The site on this target, a cell division protein from a Chitinophagaceae bacterium, posed a mixed chemical problem. Aromatic and aliphatic side chains lay beside arginines, lysines and histidines, so a binder had to cover greasy surface while accommodating polar groups. All structures and changes in binding described here came from computation, not measurement.

Target sequence: MPELHLTTVIHAPISRVFDLTRCVSLHKRHFEHHNIVALNGKTSGILEMRDYTRWEGKAGGRKRQFIMDIAEMDKPNFYRDEMRKDFFESFQHEHYFRGIDNGTIVIDQIKYQLPHGIIGKMINKACAEKYIMQYLKERNNMIKEYAEGNNWRAILP

Starting binder: MPKTKEEKEFERIIEEARKKVKELRASGELSPEKADELEEVLDLLLKKLAYPKDFFEVLILLN

This is the structural model for those sequences.
Amino acid sequence: MPELHLTTVIHAPISRVFDLTRCVSLHKRHFEHHNIVALNGKTSGILEMRDYTRWEGKAGGRKRQFIMDIAEMDKPNFYRDEMRKDFFESFQHEHYFRGIDNGTIVIDQIKYQLPHGIIGKMINKACAEKYIMQYLKERNNMIKEYAEGNNWRAILP
Amino acid sequence: MPKTKEEKEFERIIEEARKKVKELRASGELSPEKADELEEVLDLLLKKLAYPKDFFEVLILLN
Repeated sequence: MPELHLTTVIHAPISRVFDLTRCVSLHKRHFEHHNIVALNGKTSGILEMRDYTRWEGKAGGRKRQFIMDIAEMDKPNFYRDEMRKDFFESFQHEHYFRGIDNGTIVIDQIKYQLPHGIIGKMINKACAEKYIMQYLKERNNMIKEYAEGNNWRAILP
Repeated sequence: MPKTKEEKEFERIIEEARKKVKELRASGELSPEKADELEEVLDLLLKKLAYPKDFFEVLILLN
């Protein structure tokens, strides 16, 4: 099963970083660039244990929906979200947070399996792993930007 | 513009996947409908060698 790991250093307090990572409004801003919108569930505020959000994406004249669930949370050190079996055979994302002298270390671990058996494995090898990693890097750069500057003031309660 | 080593390898793997879809269709392991869907996804990937914007297009087509 493919696994992706990313470590990001963010120069901001752990509570701010943890809240920004769970902020639905920030996820909405990131997804706008990908023609993905929030349909229902938790569509504003901060994601909590057992919250879910239903998203809808469009491509090639098709529309598809997926649900992300908050399956586990230990504030402010950890949470796990999981995608219901809509786009992946399985998908989970673990978020780890550790405070340091001048910031927060964020460790992301994604475990996933694409559908369609061997064809899914070939697509993963060809491009999907690279695209998922780039998506994660972009997400973390946005979190870093908001946390280290003043933009978090407009997003967090 | 000449293709990079990475782009050539990507194209090679996608062409291998296309051949595999045809094999699985012929053996009955994929329905004709599912095989047509996968061929369409593979055609899209060959035509678009692009960063993150295409990730969700791939996912939407896979499902």

This 63-residue, three-helix minibinder served as the first working design, and each round was compared with the best design up to then.

## Round 1: positions 61 and 62

The changes were L to V at position 61 and L to G at position 62. L61 had rested on the target's R62, while L62 packed against the target's H116 and hydrogen-bonded to it through the backbone. Next to the working design, the variant was predicted to bind worse. No reliable pose emerged. Both changes removed nonpolar surface, and glycine may also have loosened the helix end.

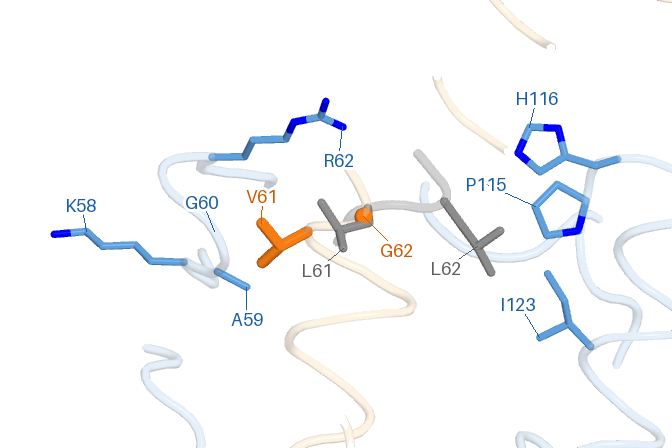
L to V at 61 and L to G at 62, overlaid on the earlier pose near target R62 and H116, with old side chains gray, new ones orange and target residues blue. Each close-up shows one of several predicted models, with close polar atoms joined by dashes; the discussion ignores those that don't recur across predictions.

## Round 2: positions 50, 56, 59 and 62

This round combined A to R at position 50, F to L at 56, L to I at 59 and L to F at 62. A50 had grazed the target's Y131, F56 had covered its F31, H34, I36 and Y135, L59 its F87 and F88, and L62 its H116. The binder was predicted to engage less tightly.

R50 found no steady partner. L56 traded target H34 and Y135 for F66, I59 added R64, and F62 moved to F87 and I123, losing the H116 bond. Thinner aromatic coverage and that lost bond were plausible costs.

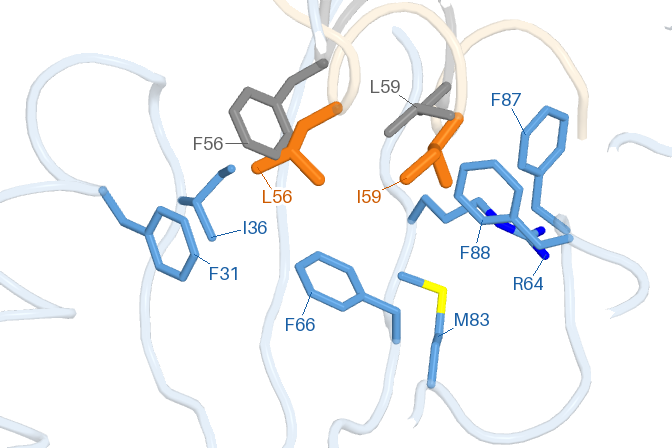
F to L at 56 and L to I at 59, with target F31, I36, F66, F87 and F88.

## Round 3: positions 38 and 56

L to M at position 38 came with F to M at position 56. L38 had touched the target's H116 and I119, and F56 the patch around its F31. Bearing these changes, the binder was expected to bind less strongly. Its placement was uncertain. Methionine is greasy but flexible, and perhaps held these surfaces less firmly.

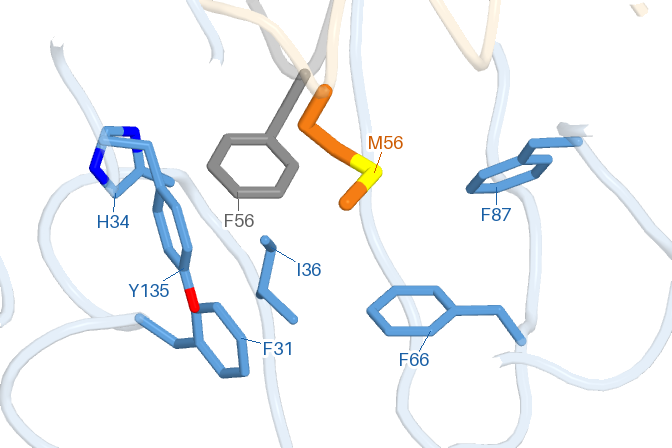
F to M at 56, with target F31, H34, I36 and Y135.

## Round 4: positions 51 and 62

Y to P at position 51 was paired with L to F at position 62, replacing residues that had met the target's Q134 and H116, respectively. For predicted binding, the pair was detrimental. P51 only brushed target Y131. F62 spread over target L114, P115, H116, G120 and I123 but lacked the backbone hydrogen bond, suggesting that broader contact need not mean a better fit.

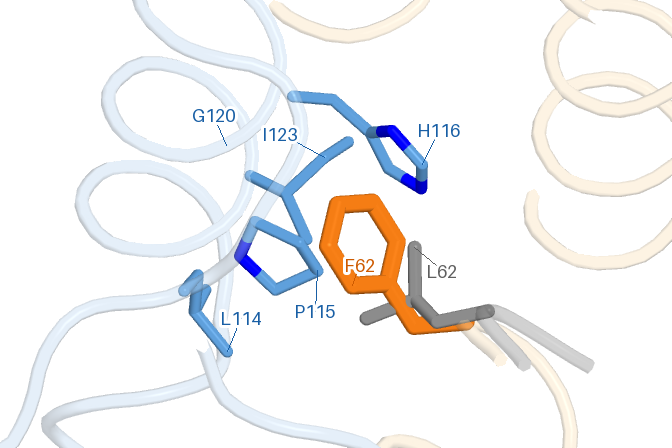
L to F at 62, with target L114, P115, H116 and I123.

## Round 5: positions 17, 20, 21 and 57

The changes were A to L at position 17, K to Y at 20, V to L at 21 and E to Q at 57. The first three residues had lain along the target's I118, I119 and M122, and E57 against its A59. The variant was predicted to bind far worse than the working design. It could not be placed with confidence. Three larger side chains on the first helix may have crowded the facing target helix.

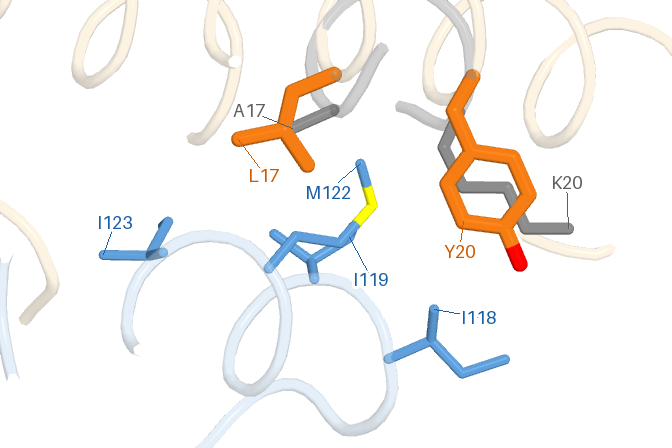
K to Y at 20 and A to L at 17, with target I118, I119 and M122.

## Round 6: positions 41 and 61

V to I at position 41 accompanied L to Y at position 61. V41 had lacked a steady contact, and L61 had leaned on the target's R62. The modelled binder engaged about as tightly as the working design, which was retained. I41 just reached target I123 and Y61 still lay on R62, so the extra bulk apparently added little.

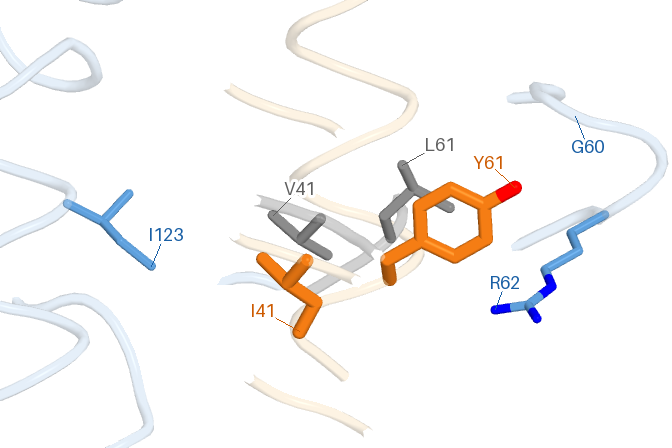
L to Y at 61 and V to I at 41, with target R62 and I123.

## Round 7: positions 40, 45, 49 and 57

This round made E to D at position 40, L to N at 45, L to E at 49 and E to K at 57. E40 had formed a salt bridge with the target's R62, L45 had met its I123, L49 had skimmed its Y131, and E57 had touched its A59. So changed, the binder was expected to bind much less strongly. No dependable pose resulted. Making two leucines polar probably weakened the nonpolar face, though the shortened acid or reversed charge could also have mattered.

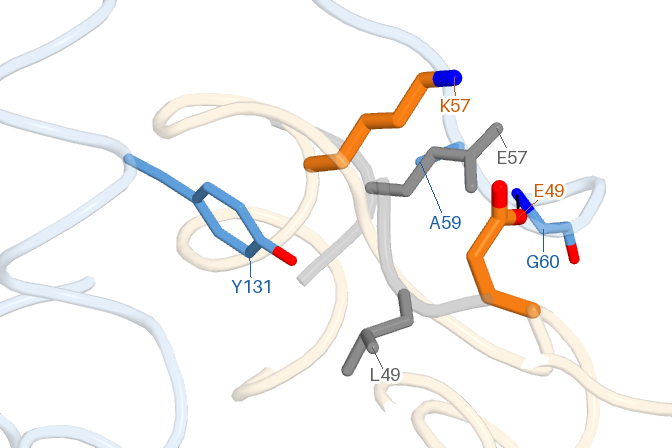
E to K at 57 and L to E at 49, with target A59 and Y131.

## Round 8: positions 10 and 51

F to Y at position 10 came with Y to R at position 51. F10 had sat on the target's A126 and C127, and Y51 on its Q134. For predicted binding, the pair was beneficial, and both changes entered the working design.

Y10 kept the same partners, and R51 only grazed target Y131. Nearby, however, the binder's P52 gained a backbone hydrogen bond to Y131, and its D54 a hydrogen bond to target H34. The gain may have come from this loop settling differently, although neither change was tested alone.

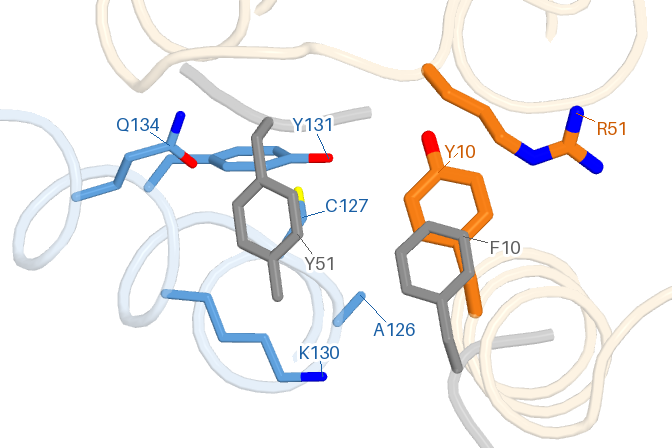
F to Y at 10 and Y to R at 51, with target A126, C127, Y131 and Q134.

## Round 9: positions 10, 16, 51 and 59

The changes were Y to Q at position 10, E to G at 16, R to H at 51 and L to E at 59. Y10 had covered the target's A126 and C127, and L59 its F87 and F88. E16 and R51 had lightly touched its M122 and Y131. Against the new working design, predicted binding was far worse. The pose was unresolved. A carboxylate beside phenylalanines would be costly to bury, and glycine could have weakened the first helix.

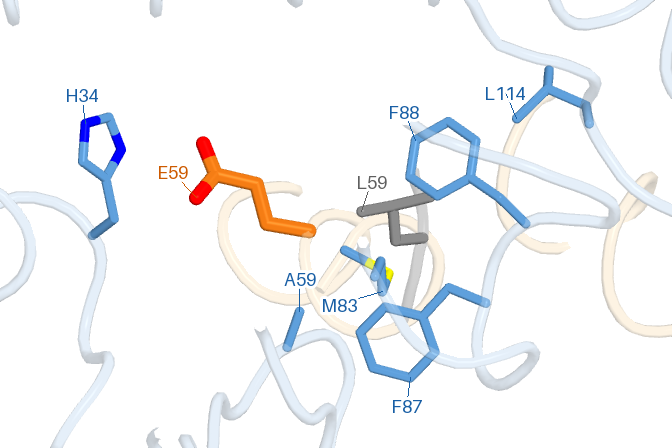
L to E at 59, overlaid on the earlier pose with target M83, F87 and F88.

## Round 10: positions 40, 53, 54 and 61

E to D at position 40 joined K to R at 53, D to R at 54 and L to W at 61. E40 had paired with the target's R62, to which L61 now made a backbone hydrogen bond. K53 had brushed target Y131 and Q134, and D54 had bonded to H34. The binder was predicted to engage far less tightly.

D40 lost the salt bridge, presumably for lack of reach, and R53 remained peripheral. R54 and W61 still touched the target, but without hydrogen bonds. Losing three polar links likely outweighed the added bulk.

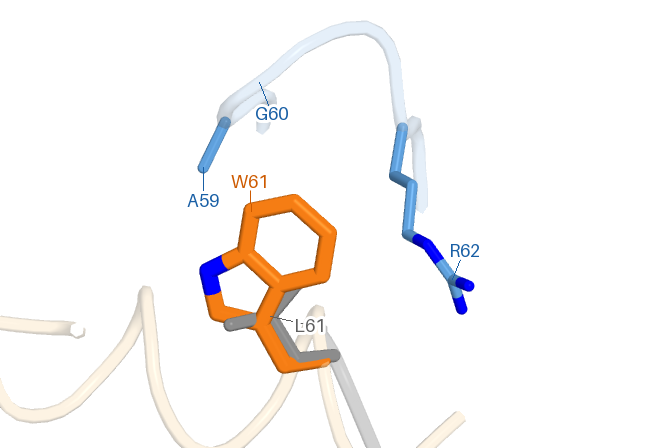
L to W at 61, with target A59, G60 and R62.

## Round 11: positions 57 and 62

E to D at position 57 was combined with L to F at position 62. E57 had touched the target's A59, while L62 lay against its L114, P115 and I123 and bonded to H116. With these changes, the binder was expected to bind much less strongly.

D57 kept its contact and F62 packed in the same area, but the backbone hydrogen bonds of binder residues 61, 62 and 63 all vanished. The ring may have displaced the binder's tail, since every F62 variant lacked the H116 bond.

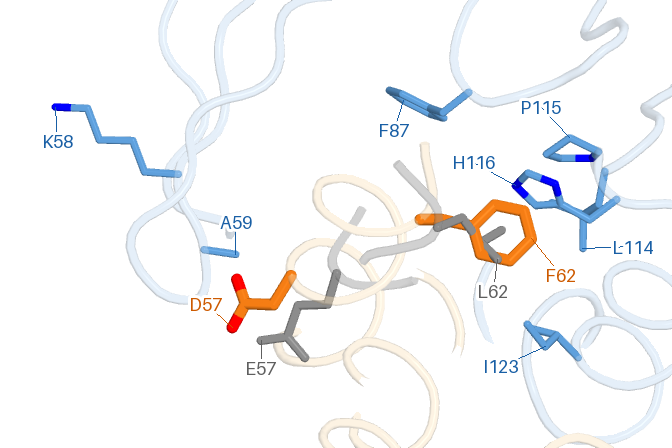
L to F at 62 and E to D at 57, with target A59, L114, P115 and H116.

## Round 12: positions 24, 38, 40 and 60

This round made L to N at position 24, L to T at 38, E to V at 40 and I to F at 60. L24 had skimmed the target's I118, L38 had met its H116 and I119, and E40 its R62. I60 had nestled among target G57, K58, A59, R62 and R64. The set was strongly detrimental to predicted binding. No trustworthy pose was found. Valine could not form the salt bridge, and phenylalanine may have overfilled the space at 60.

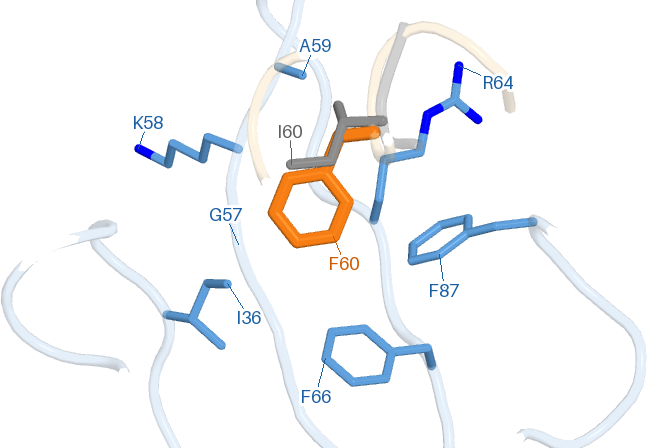
I to F at 60, with target G57, K58, A59 and R64.

## Round 13: positions 20 and 63

K to A at position 20 came with N to D at position 63. K20 had lain across the target's I118 and I119, while N63 touched its F87 and R64, bonding to the latter through the backbone. The variant was predicted to bind far worse.

A20 made only glancing contacts. D63 gained a salt bridge with target R64 but lost F87 and the backbone bond, and binder L61 lost its bond too. The new charge pair apparently could not repay those losses.

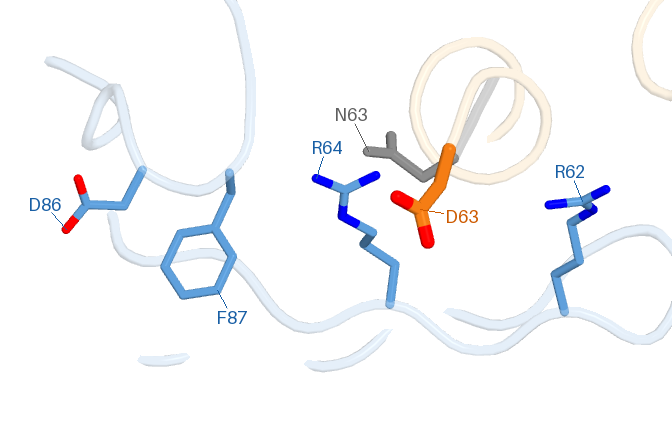
N to D at 63, with target R62, R64, D86 and F87.

## Round 14: positions 52, 55, 56 and 63

The changes were P to A at position 52, F to I at 55, F to N at 56 and N to D at 63. P52 had bonded to the target's Y131, and F55 had packed among its F88, Y131, I132 and Y135. F56 had covered the target's F31 patch, and N63 its R64 and F87. The modelled binder engaged far less tightly. Its position was poorly defined, plausibly because both rings had left the aromatic patch with nothing comparable replacing them.

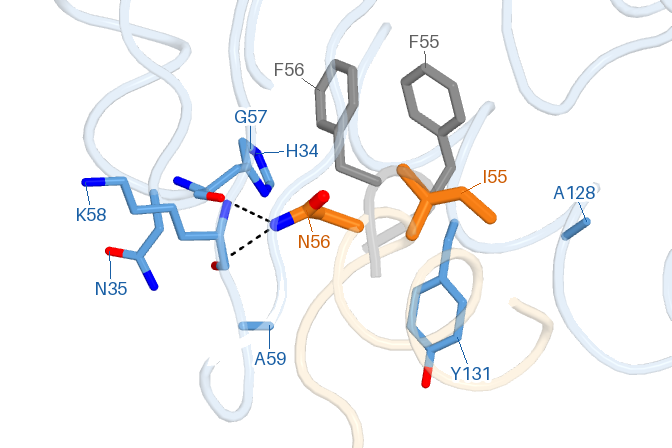
F to N at 56 and F to I at 55, with target H34, A59 and Y131.

## Round 15: positions 13 and 59

I to E at position 13 accompanied L to Y at position 59. I13 had rested on the target's M122, K125 and A126, and L59 on its F87 and F88. Bearing both, the binder was expected to bind much less strongly. No convincing pose appeared. Each change put a polar group against largely nonpolar surface, and tyrosine may also have been too big.

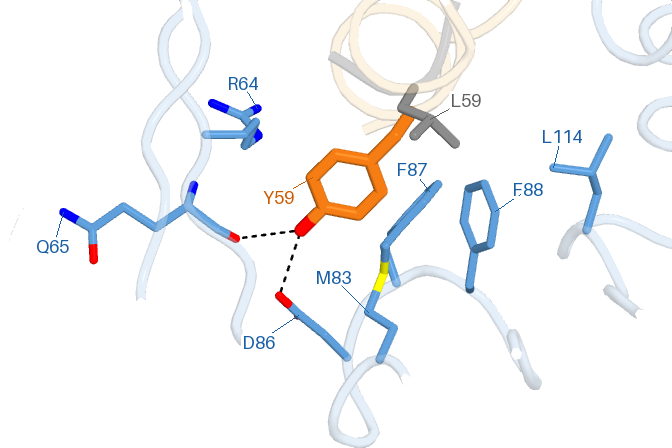
L to Y at 59, with target M83, F87 and F88.

## Round 16: positions 54, 55, 56 and 63

This round combined D to F at position 54, F to Y at 55, F to L at 56 and N to Q at 63. D54 had bonded to the target's H34, F55 and F56 had filled its aromatic patch, and N63 had met its R64 and F87. The set was strongly beneficial for predicted binding and was carried forward.

F54 covered target F31, H34, I36 and Y135, while L56 touched F31, I36 and F66. Y55 exchanged target F88 for F91, and Q63 hydrogen-bonded to the backbone of F87. L56 had also appeared in round 2, leaving H34 and Y135 without its packing. Here F54 supplied that coverage, which may explain the difference, though no change was isolated.

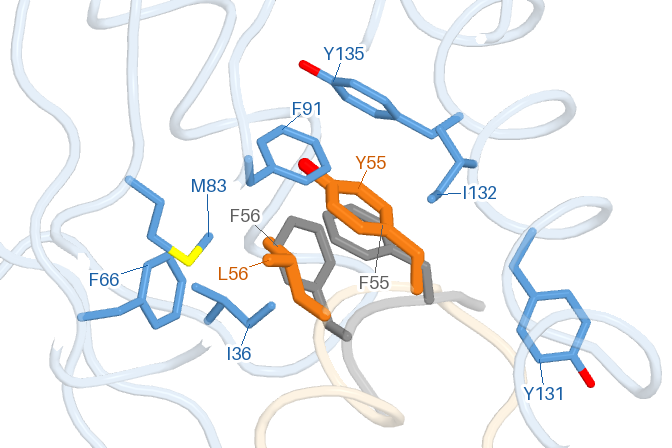
F to Y at 55 and F to L at 56, with target I36, F66, F91, Y131 and Y135.

## What the predictions favored

The best design came from round 16 and carried Y10, R51, F54, Y55, L56 and Q63. It had a confidently modelled interface and was predicted to bind far better than the start.

Final binder: MPKTKEEKEYERIIEEARKKVKELRASGELSPEKADELEEVLDLLLKKLARPKFYLEVLILLQ

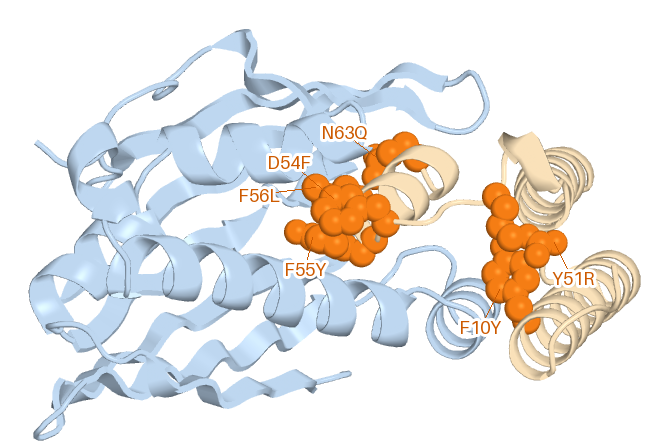
The final complex, with the target pale blue, the binder pale orange and side chains differing from the start as orange spheres.

The predictions favored broad nonpolar coverage of the target's aromatic patch, with rings at binder positions 54 and 55 beside leucine at 56. Aliphatic residues at 59, 60 and 62 completed that face. Along the target's stretch from I118 to C127, they favored a ring at binder position 10, alanine at 17, lysine's long chain at 20, and aliphatic residues at 13, 21, 38, 42 and 45. The preferred polar links were glutamate at 40 reaching target R62, a neutral amide at 63, and backbone hydrogen bonds from 52, 61 and 62.

Since changes always came in groups, the warnings remained inferences. The predictions argued against acids at 13, 59 or 63, rings at 59, 60 or 62, a crowded first helix, and shortening or removing the acid at 40.